Client: The target is a bacterial BrnT family toxin.

Target sequence: MDYEWDPRKAAHNLSKHGVDFADAVVALEDENALTIEDRDSGELRFKTLGMGPYLKVLYVVHAERGNNRIRIISARRATRREIRQYYQGLDHHG

Starting minibinder sequence: LLEELIAEFKEEARTGKMSKKGFRRVRRFFIRLLARLAQDGDGDEDDEDDEEYDDEEYDALQNAYKDIYDAFNA

Here is the predicted structure of the unmutated complex.
């Protein structure tokens, strides 16, 4: 699985949300991550709730480029409700 | 109490007394603690707070784990 991103968007995301896209990769590789389609107009994207470094649950927006390539579009810390959803998913798999 | 337990974990990690098994148990402990704290917040809040929410209690526990992690891997 190969990850890619626009360096300018990564710098903006770090400034705005305090989340490094490298940490978002850790969240995307979480075996217990929850992924849904983002039904936005015009473009197919995915939303993933996954555990990043230091037990931080992250919310990552990404697109798949085919050939095992994932483009990271944005990443932020999960809200309290989203963290709850993540842990409830662990109970289902666990 | 909880703060005393966390302080003991930090000292063990910093002094090299924490085994890999011990650290895995600390990680599991913090996962369970953070999970419970996340569930405690659902009784008092409206569903309209979708924005990025910064939780002081949650952050404090994550920072404690980070300190232990960094000391263990130093």
């Amino acid at each position: 699985m190969d990850y890619e991103w626009d360096p300018r968007k990564a710098a903006h995301n770090l400034s705005k949300h305090g989340v490094d896209f490298a940490d978002a990769v850790v969240a995307l590789e979480d075996e217990n991550a929850l992924t849904i389609e983002d039904r936005d107009s015009g473009e197919l994207r995915f939303k993933t709730l996954g555990m990043g470094p230091y037990l931080k649950v992250l919310y990552v927006v990404h697109a798949e480029r085919g050939n095992n390539r994932i483009r990271i579009i944005s990443a932020r810390r999960a809200t309290r409700r989203e963290i709850r959803q993540y842990y409830q998913g662990l109970d289902h798999h666990g | 109490l909880l703060e005393e337990l966390i302080a003991e974990f930090k000292e063990e990690a910093r002094t090299g007394k924490m085994s890999k098994k011990g650290f895995r148990r600390v990680r599991r402990f913090f996962i369970r603690l953070l999970a419970r704290l996340a569930q405690d917040g659902d009784g008092d809040e409206d569903d309209e707070d979708d924005e990025e929410y910064d939780d002081e209690e949650y952050d404090a526990l994550q920072n404690a784990y980070k300190d232990i992690y960094d000391a263990f891997n130093a």

Consultant: The structures and binding effects here are all computed, and would need experiments to confirm them.

Client: What does the binder substitution Y65F do?

Consultant: It is predicted to leave binding about the same, so the starting design remains the reference, the best so far on which each candidate is built. In helix 3, either ring rests against target Tyr54 and Leu55, suggesting that the hydroxyl is dispensable. Elsewhere, binder Leu37 loses its backbone hydrogen bond to target Arg80.

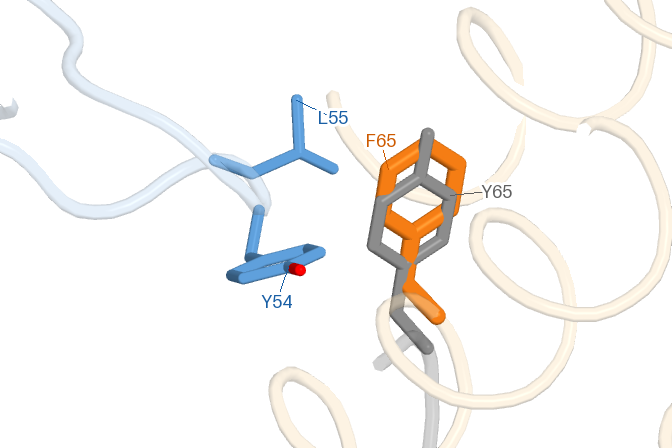
Y65F beside target Tyr54 and Leu55, with the old side chain gray, the new one orange and target residues blue. Only one of the repeated predictions is pictured each time, with dashes for its possible hydrogen bonds; the text counts only contacts that most of the models share.

Client: What about E48W+Q62R?

Consultant: Predicted binding hardly moves, and neither substitution is kept. In the binder's loop, Glu48 has no stable partner, whereas Trp48 lies against target Arg81. In helix 3, Gln62 hydrogen-bonds to the backbone of target Leu55. Arg62 touches Leu55 and Lys56 but lacks that bond, and brings positive charge near target Lys56 and Arg77. Added packing and repulsion may offset each other.

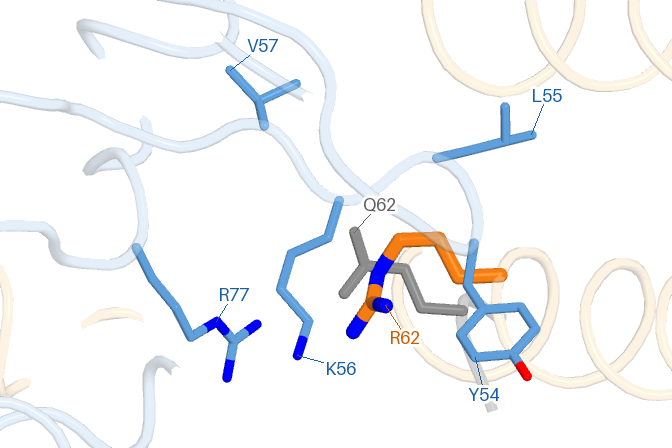
Q62R with target Leu55, Lys56 and Arg77.

Client: How does I31L+D70N fare?

Consultant: This candidate is expected to bind much like the reference, which stays. In helix 2, binder Ile31 contacts target Leu55, while Leu31 also reaches Met51 and Tyr87. In helix 3, Asn70 preserves the hydrogen bond from Asp70 to target Tyr54 but gives up the packing against it. The wider hydrophobic contact brings no net benefit in this pairing.

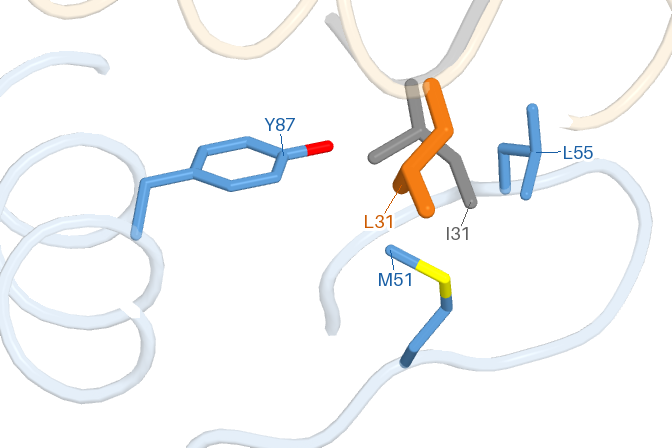
I31L among target Met51, Leu55 and Tyr87.

Client: And A38R?

Consultant: No appreciable change in binding is predicted. Binder Ala38, in helix 2, sits against target Ile83. Arginine extends across target Arg80, Ile83, Arg84 and Tyr87, but places like charges together at Arg80. That target residue also loses its hydrogen bond with binder Leu37 and its salt bridge with binder Asp55, which may cancel the value of the extra surface.

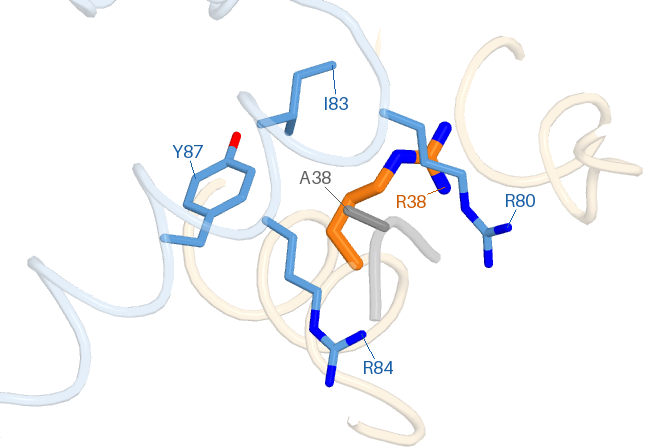
A38R with target Arg80, Ile83, Arg84 and Tyr87.

Client: What happens with E48Y+D54W?

Consultant: Modelled binding stays level. Neither of the original binder loop residues holds a lasting contact with the target, and Tyr48 finds none either. Trp54 settles against target Arg77, Arg80 and Ile83, and binder Glu45 gains a salt bridge to target Arg84. The contacts don't explain why these additions fail to help.

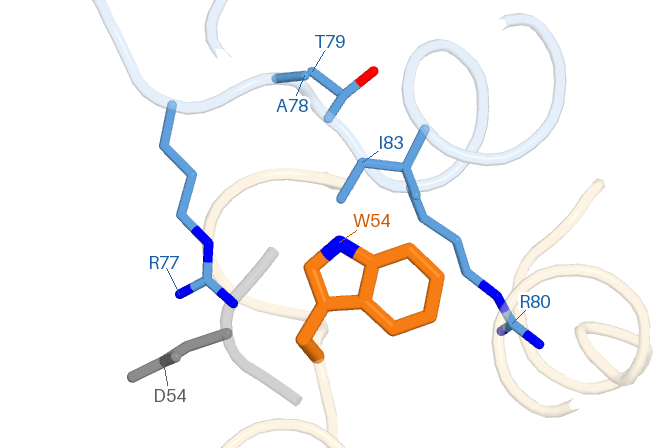
D54W near target Arg77, Arg80 and Ile83, with the old binder laid onto the new pose.

Client: What does D42E+Q62W do?

Consultant: The pair is predicted to be neutral for binding. Binder loop position 42 only grazes target Arg84 with either acid. Trp62 lies along target Lys56 and Arg77, as aromatic rings often do with positive side chains, but forfeits the glutamine's hydrogen bond to target Leu55. Meanwhile, target Arg80 exchanges its hydrogen bond with binder Leu37 for a salt bridge with binder Glu57. It looks like an even trade.

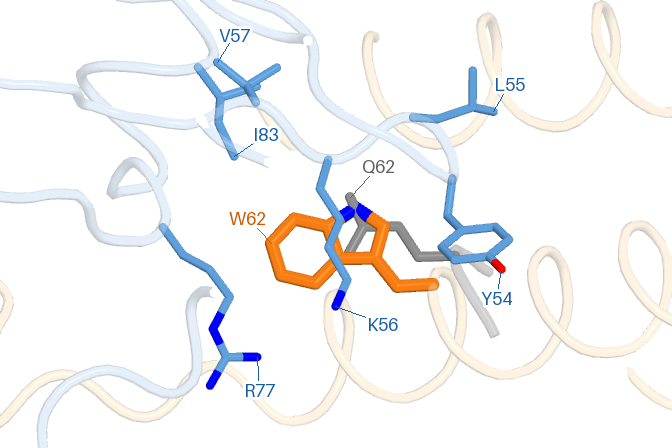
Q62W beside target Leu55, Lys56 and Arg77.

Client: And E52F+Y65F?

Consultant: Expected binding is essentially unchanged. Binder Glu52, in the loop, only brushes target His17 and Thr79, and Phe52 has no consistent contact, so there seems little to lose in this pose. Binder Phe65 again covers target Tyr54 and Leu55 as the tyrosine does.

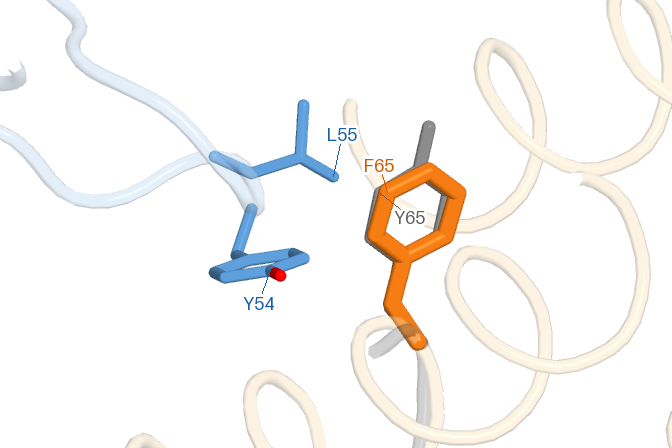
Y65F with target Tyr54 and Leu55.

Client: How does L34P+D59H turn out?

Consultant: It is predicted to diminish binding sharply, and is discarded. In the reference, Leu34 in binder helix 2 contacts target Leu55, and Asp59 in helix 3 forms a salt bridge with target Arg77. The candidate cannot be placed reliably on the target, so its contacts are unknown. Proline lacks the backbone hydrogen that a helix needs, making it a plausible culprit, but its effect cannot be separated from the histidine's.

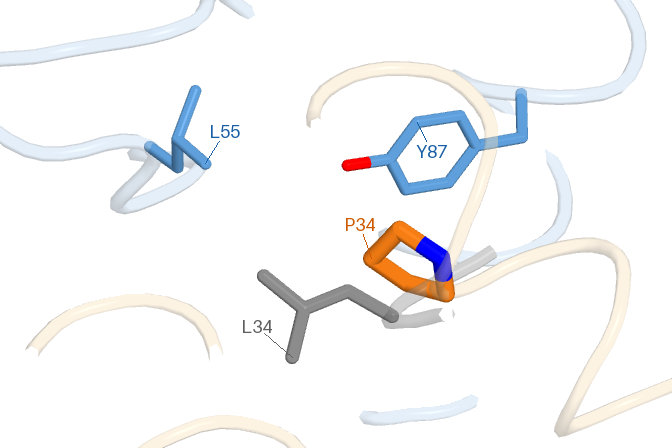
L34P with target Leu55 and Tyr87.

Client: What about A38G?

Consultant: This substitution is predicted to diminish binding, so the alanine stays. Glycine makes a backbone hydrogen bond to target Arg84 but has no methyl group to set against Ile83. Binder Gln62 loses its bond to target Leu55, while binder Tyr58 gains bonds to the target backbone at Leu55 and Val57, and binder Glu57 pairs with target Arg80. Since alanine and arginine both touch Ile83 and both suit helices, the likely cost is lost packing or a looser helix 2.

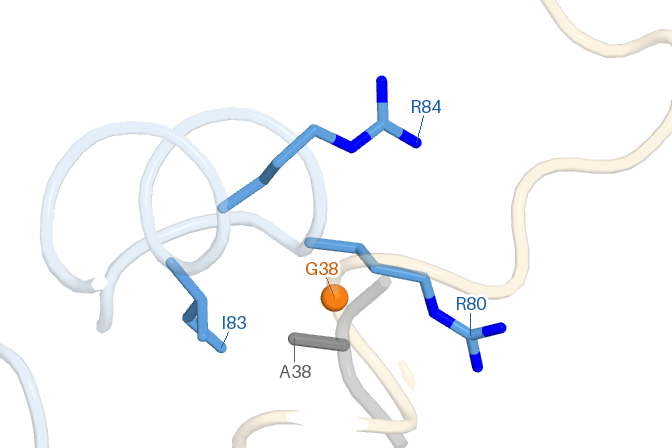
A38G near target Arg80, Ile83 and Arg84.

Client: What comes of D54Q+D55Q?

Consultant: Binding is predicted to hold steady. The salt bridge from binder Asp55 to target Arg80 disappears, and both loop glutamines merely skim that arginine. Binder Ala38 also slips off target Ile83, while binder Asp42 gains a salt bridge to target Arg84. This acidic loop may be able to replace one charge pair with another.

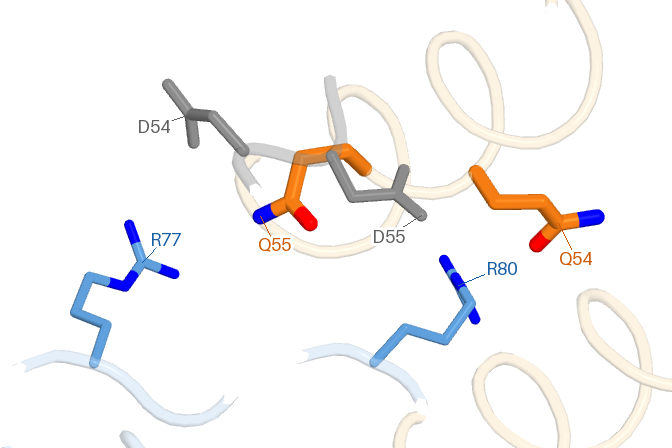
D54Q+D55Q with target Arg77 and Arg80.

Client: And A35I?

Consultant: It makes little difference to computed binding. Alanine and isoleucine at this helix 2 position both meet target Tyr87. Binder Ile31 now reaches that ring too, and binder Leu37 and Glu57 add contacts with target Arg80, yet the candidate does not displace the reference.

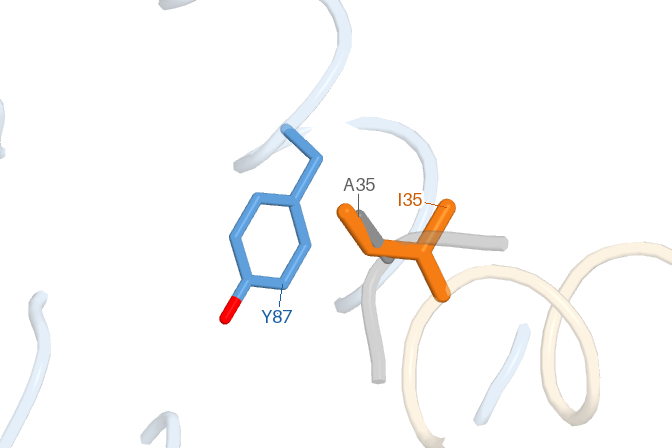
A35I beside target Tyr87.

Client: How about L37I?

Consultant: The prediction is for similar binding. Binder Leu37, in helix 2, hydrogen-bonds through its backbone to target Arg80, whereas Ile37 makes only glancing contact. Several other neutral candidates lose this bond too, so it probably contributes little.

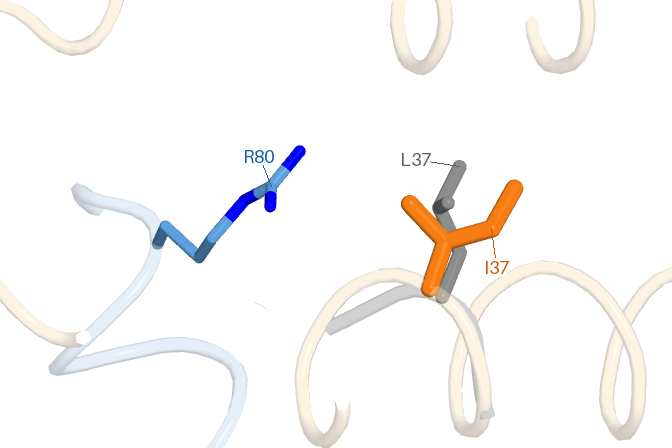
L37I beside target Arg80.

Client: What does L34F do?

Consultant: It is predicted neither to boost nor to diminish binding, leaving the starting design as the reference. Phenylalanine takes over the leucine's contact with target Leu55, so the site appears to accept a larger hydrophobic group. Binder Glu57 gains a salt bridge to target Arg80, and binder Gln62 loses its bond to the target backbone.

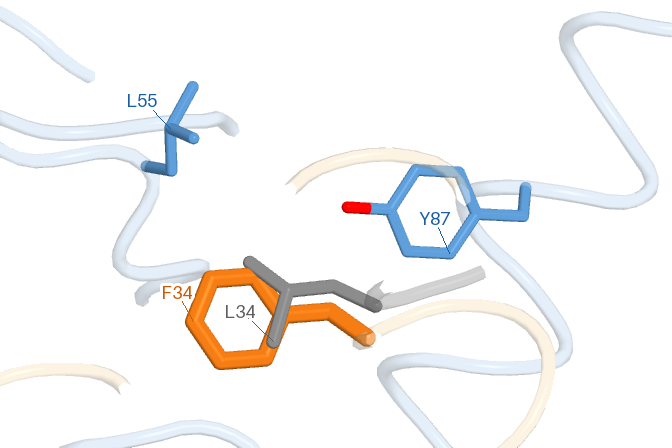
L34F with target Leu55 and Tyr87.

Client: And D59M?

Consultant: It is predicted to boost binding greatly, and this candidate becomes the reference. Binder Asp59 forms a salt bridge with target Arg77, while Met59 scarcely reaches it. Instead, binder Glu52 lies against Arg77 and supplies the salt bridge. Target Arg80 gains a backbone hydrogen bond from binder Ala38 and loses its links to binder Leu37 and Asp55.

Because methionine itself touches so little, the benefit is probably indirect: removing the helix 3 acid may free Arg77 to engage the binder's loop. Histidine also removes that acid, but appears only alongside L34P, which could mask any benefit.

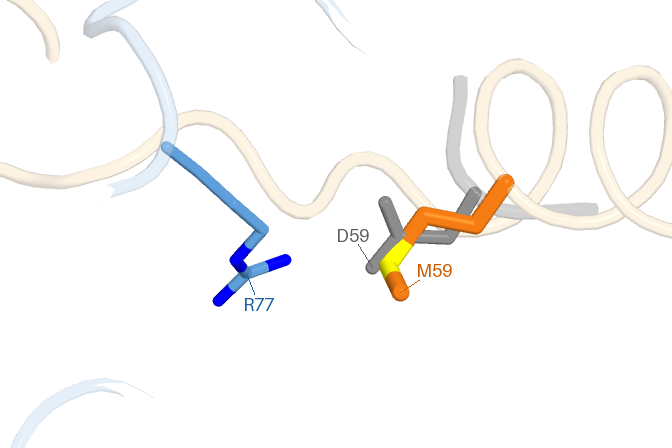
D59M beside target Arg77.

Client: What happens with Y53I?

Consultant: Relative to the D59M reference, it is predicted to diminish binding severely, and is dropped. In that reference, binder loop residue Tyr53 makes a backbone-to-backbone hydrogen bond with target Ala78 and nestles against Thr79, Arg80 and Ile83. Isoleucine retains only the Arg80 and Ile83 contacts. Binder Glu52 also loses its hydrogen bond to target His17 and its packing against Arg77, and binder Ala38 its bond to target Arg80. The aromatic ring may seat the loop in a way that a shorter, branched side chain cannot.

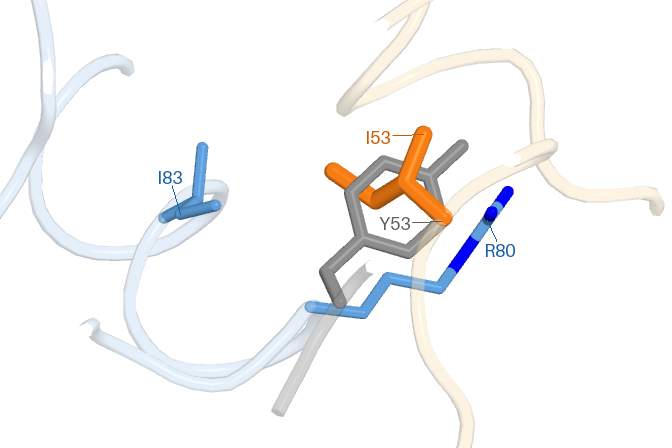
Y53I near target Arg80 and Ile83, with the old binder laid onto the new pose.

Client: How does L1S+A35M fare?

Consultant: Together they are predicted to boost binding, and both join D59M in the reference. Binder position 1 has no persistent target contact as leucine or serine. Met35 meets target Tyr87, as Ala35 does, and binder Tyr53 gains a backbone hydrogen bond to target Arg77. Flexible methionine may fit the Tyr87 ring better than alanine or isoleucine, but A35I comes from a different reference, and no candidate isolates either of these substitutions.

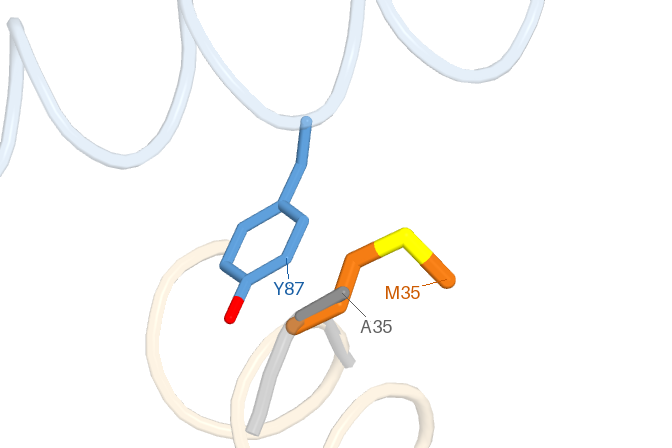
A35M beside target Tyr87.

Client: Which design is best overall?

Consultant: The one carrying L1S+A35M+D59M, a combination predicted to boost binding greatly over the start, with a confidently modelled interface.

Final sequence: SLEELIAEFKEEARTGKMSKKGFRRVRRFFIRLLMRLAQDGDGDEDDEDDEEYDDEEYMALQNAYKDIYDAFNA

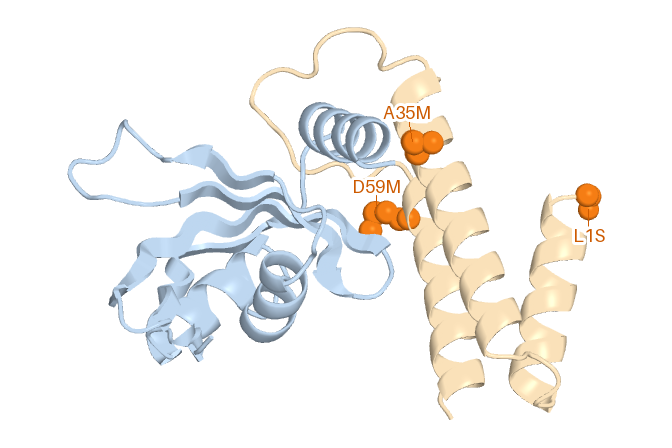
The final complex, with the target pale blue, the binder pale orange and the side chains of L1S+A35M+D59M as orange spheres.

Client: So what does this target want from a binder?

Consultant: The predictions favor hydrophobic and aromatic cover for target Tyr54 and Leu55. Binder Arg27, Ile31, Leu34 and Tyr65 surround Leu55, while Tyr65, Lys66 and Tyr69 lie against Tyr54, with a hydrogen bond from Asp70. Phenylalanine serves about equally at 34 or 65. Along the target's helix, they favor binder Met35 against Tyr87, with binder Ala38 and Tyr58 against Ile83.

At the target's basic stretch from Arg76 to Arg80, they favor a closely seated binder loop, with Glu52 pairing with target Arg77, the aromatic Tyr53 bonded to the target backbone, and methionine rather than aspartate at binder position 59.

They argue against glycine at binder position 38, isoleucine at 53 and probably proline within helix 2. Extra bulk or salt bridges alone are not enough, and arginines placed near the target's own positive charges bring no predicted gain in binding.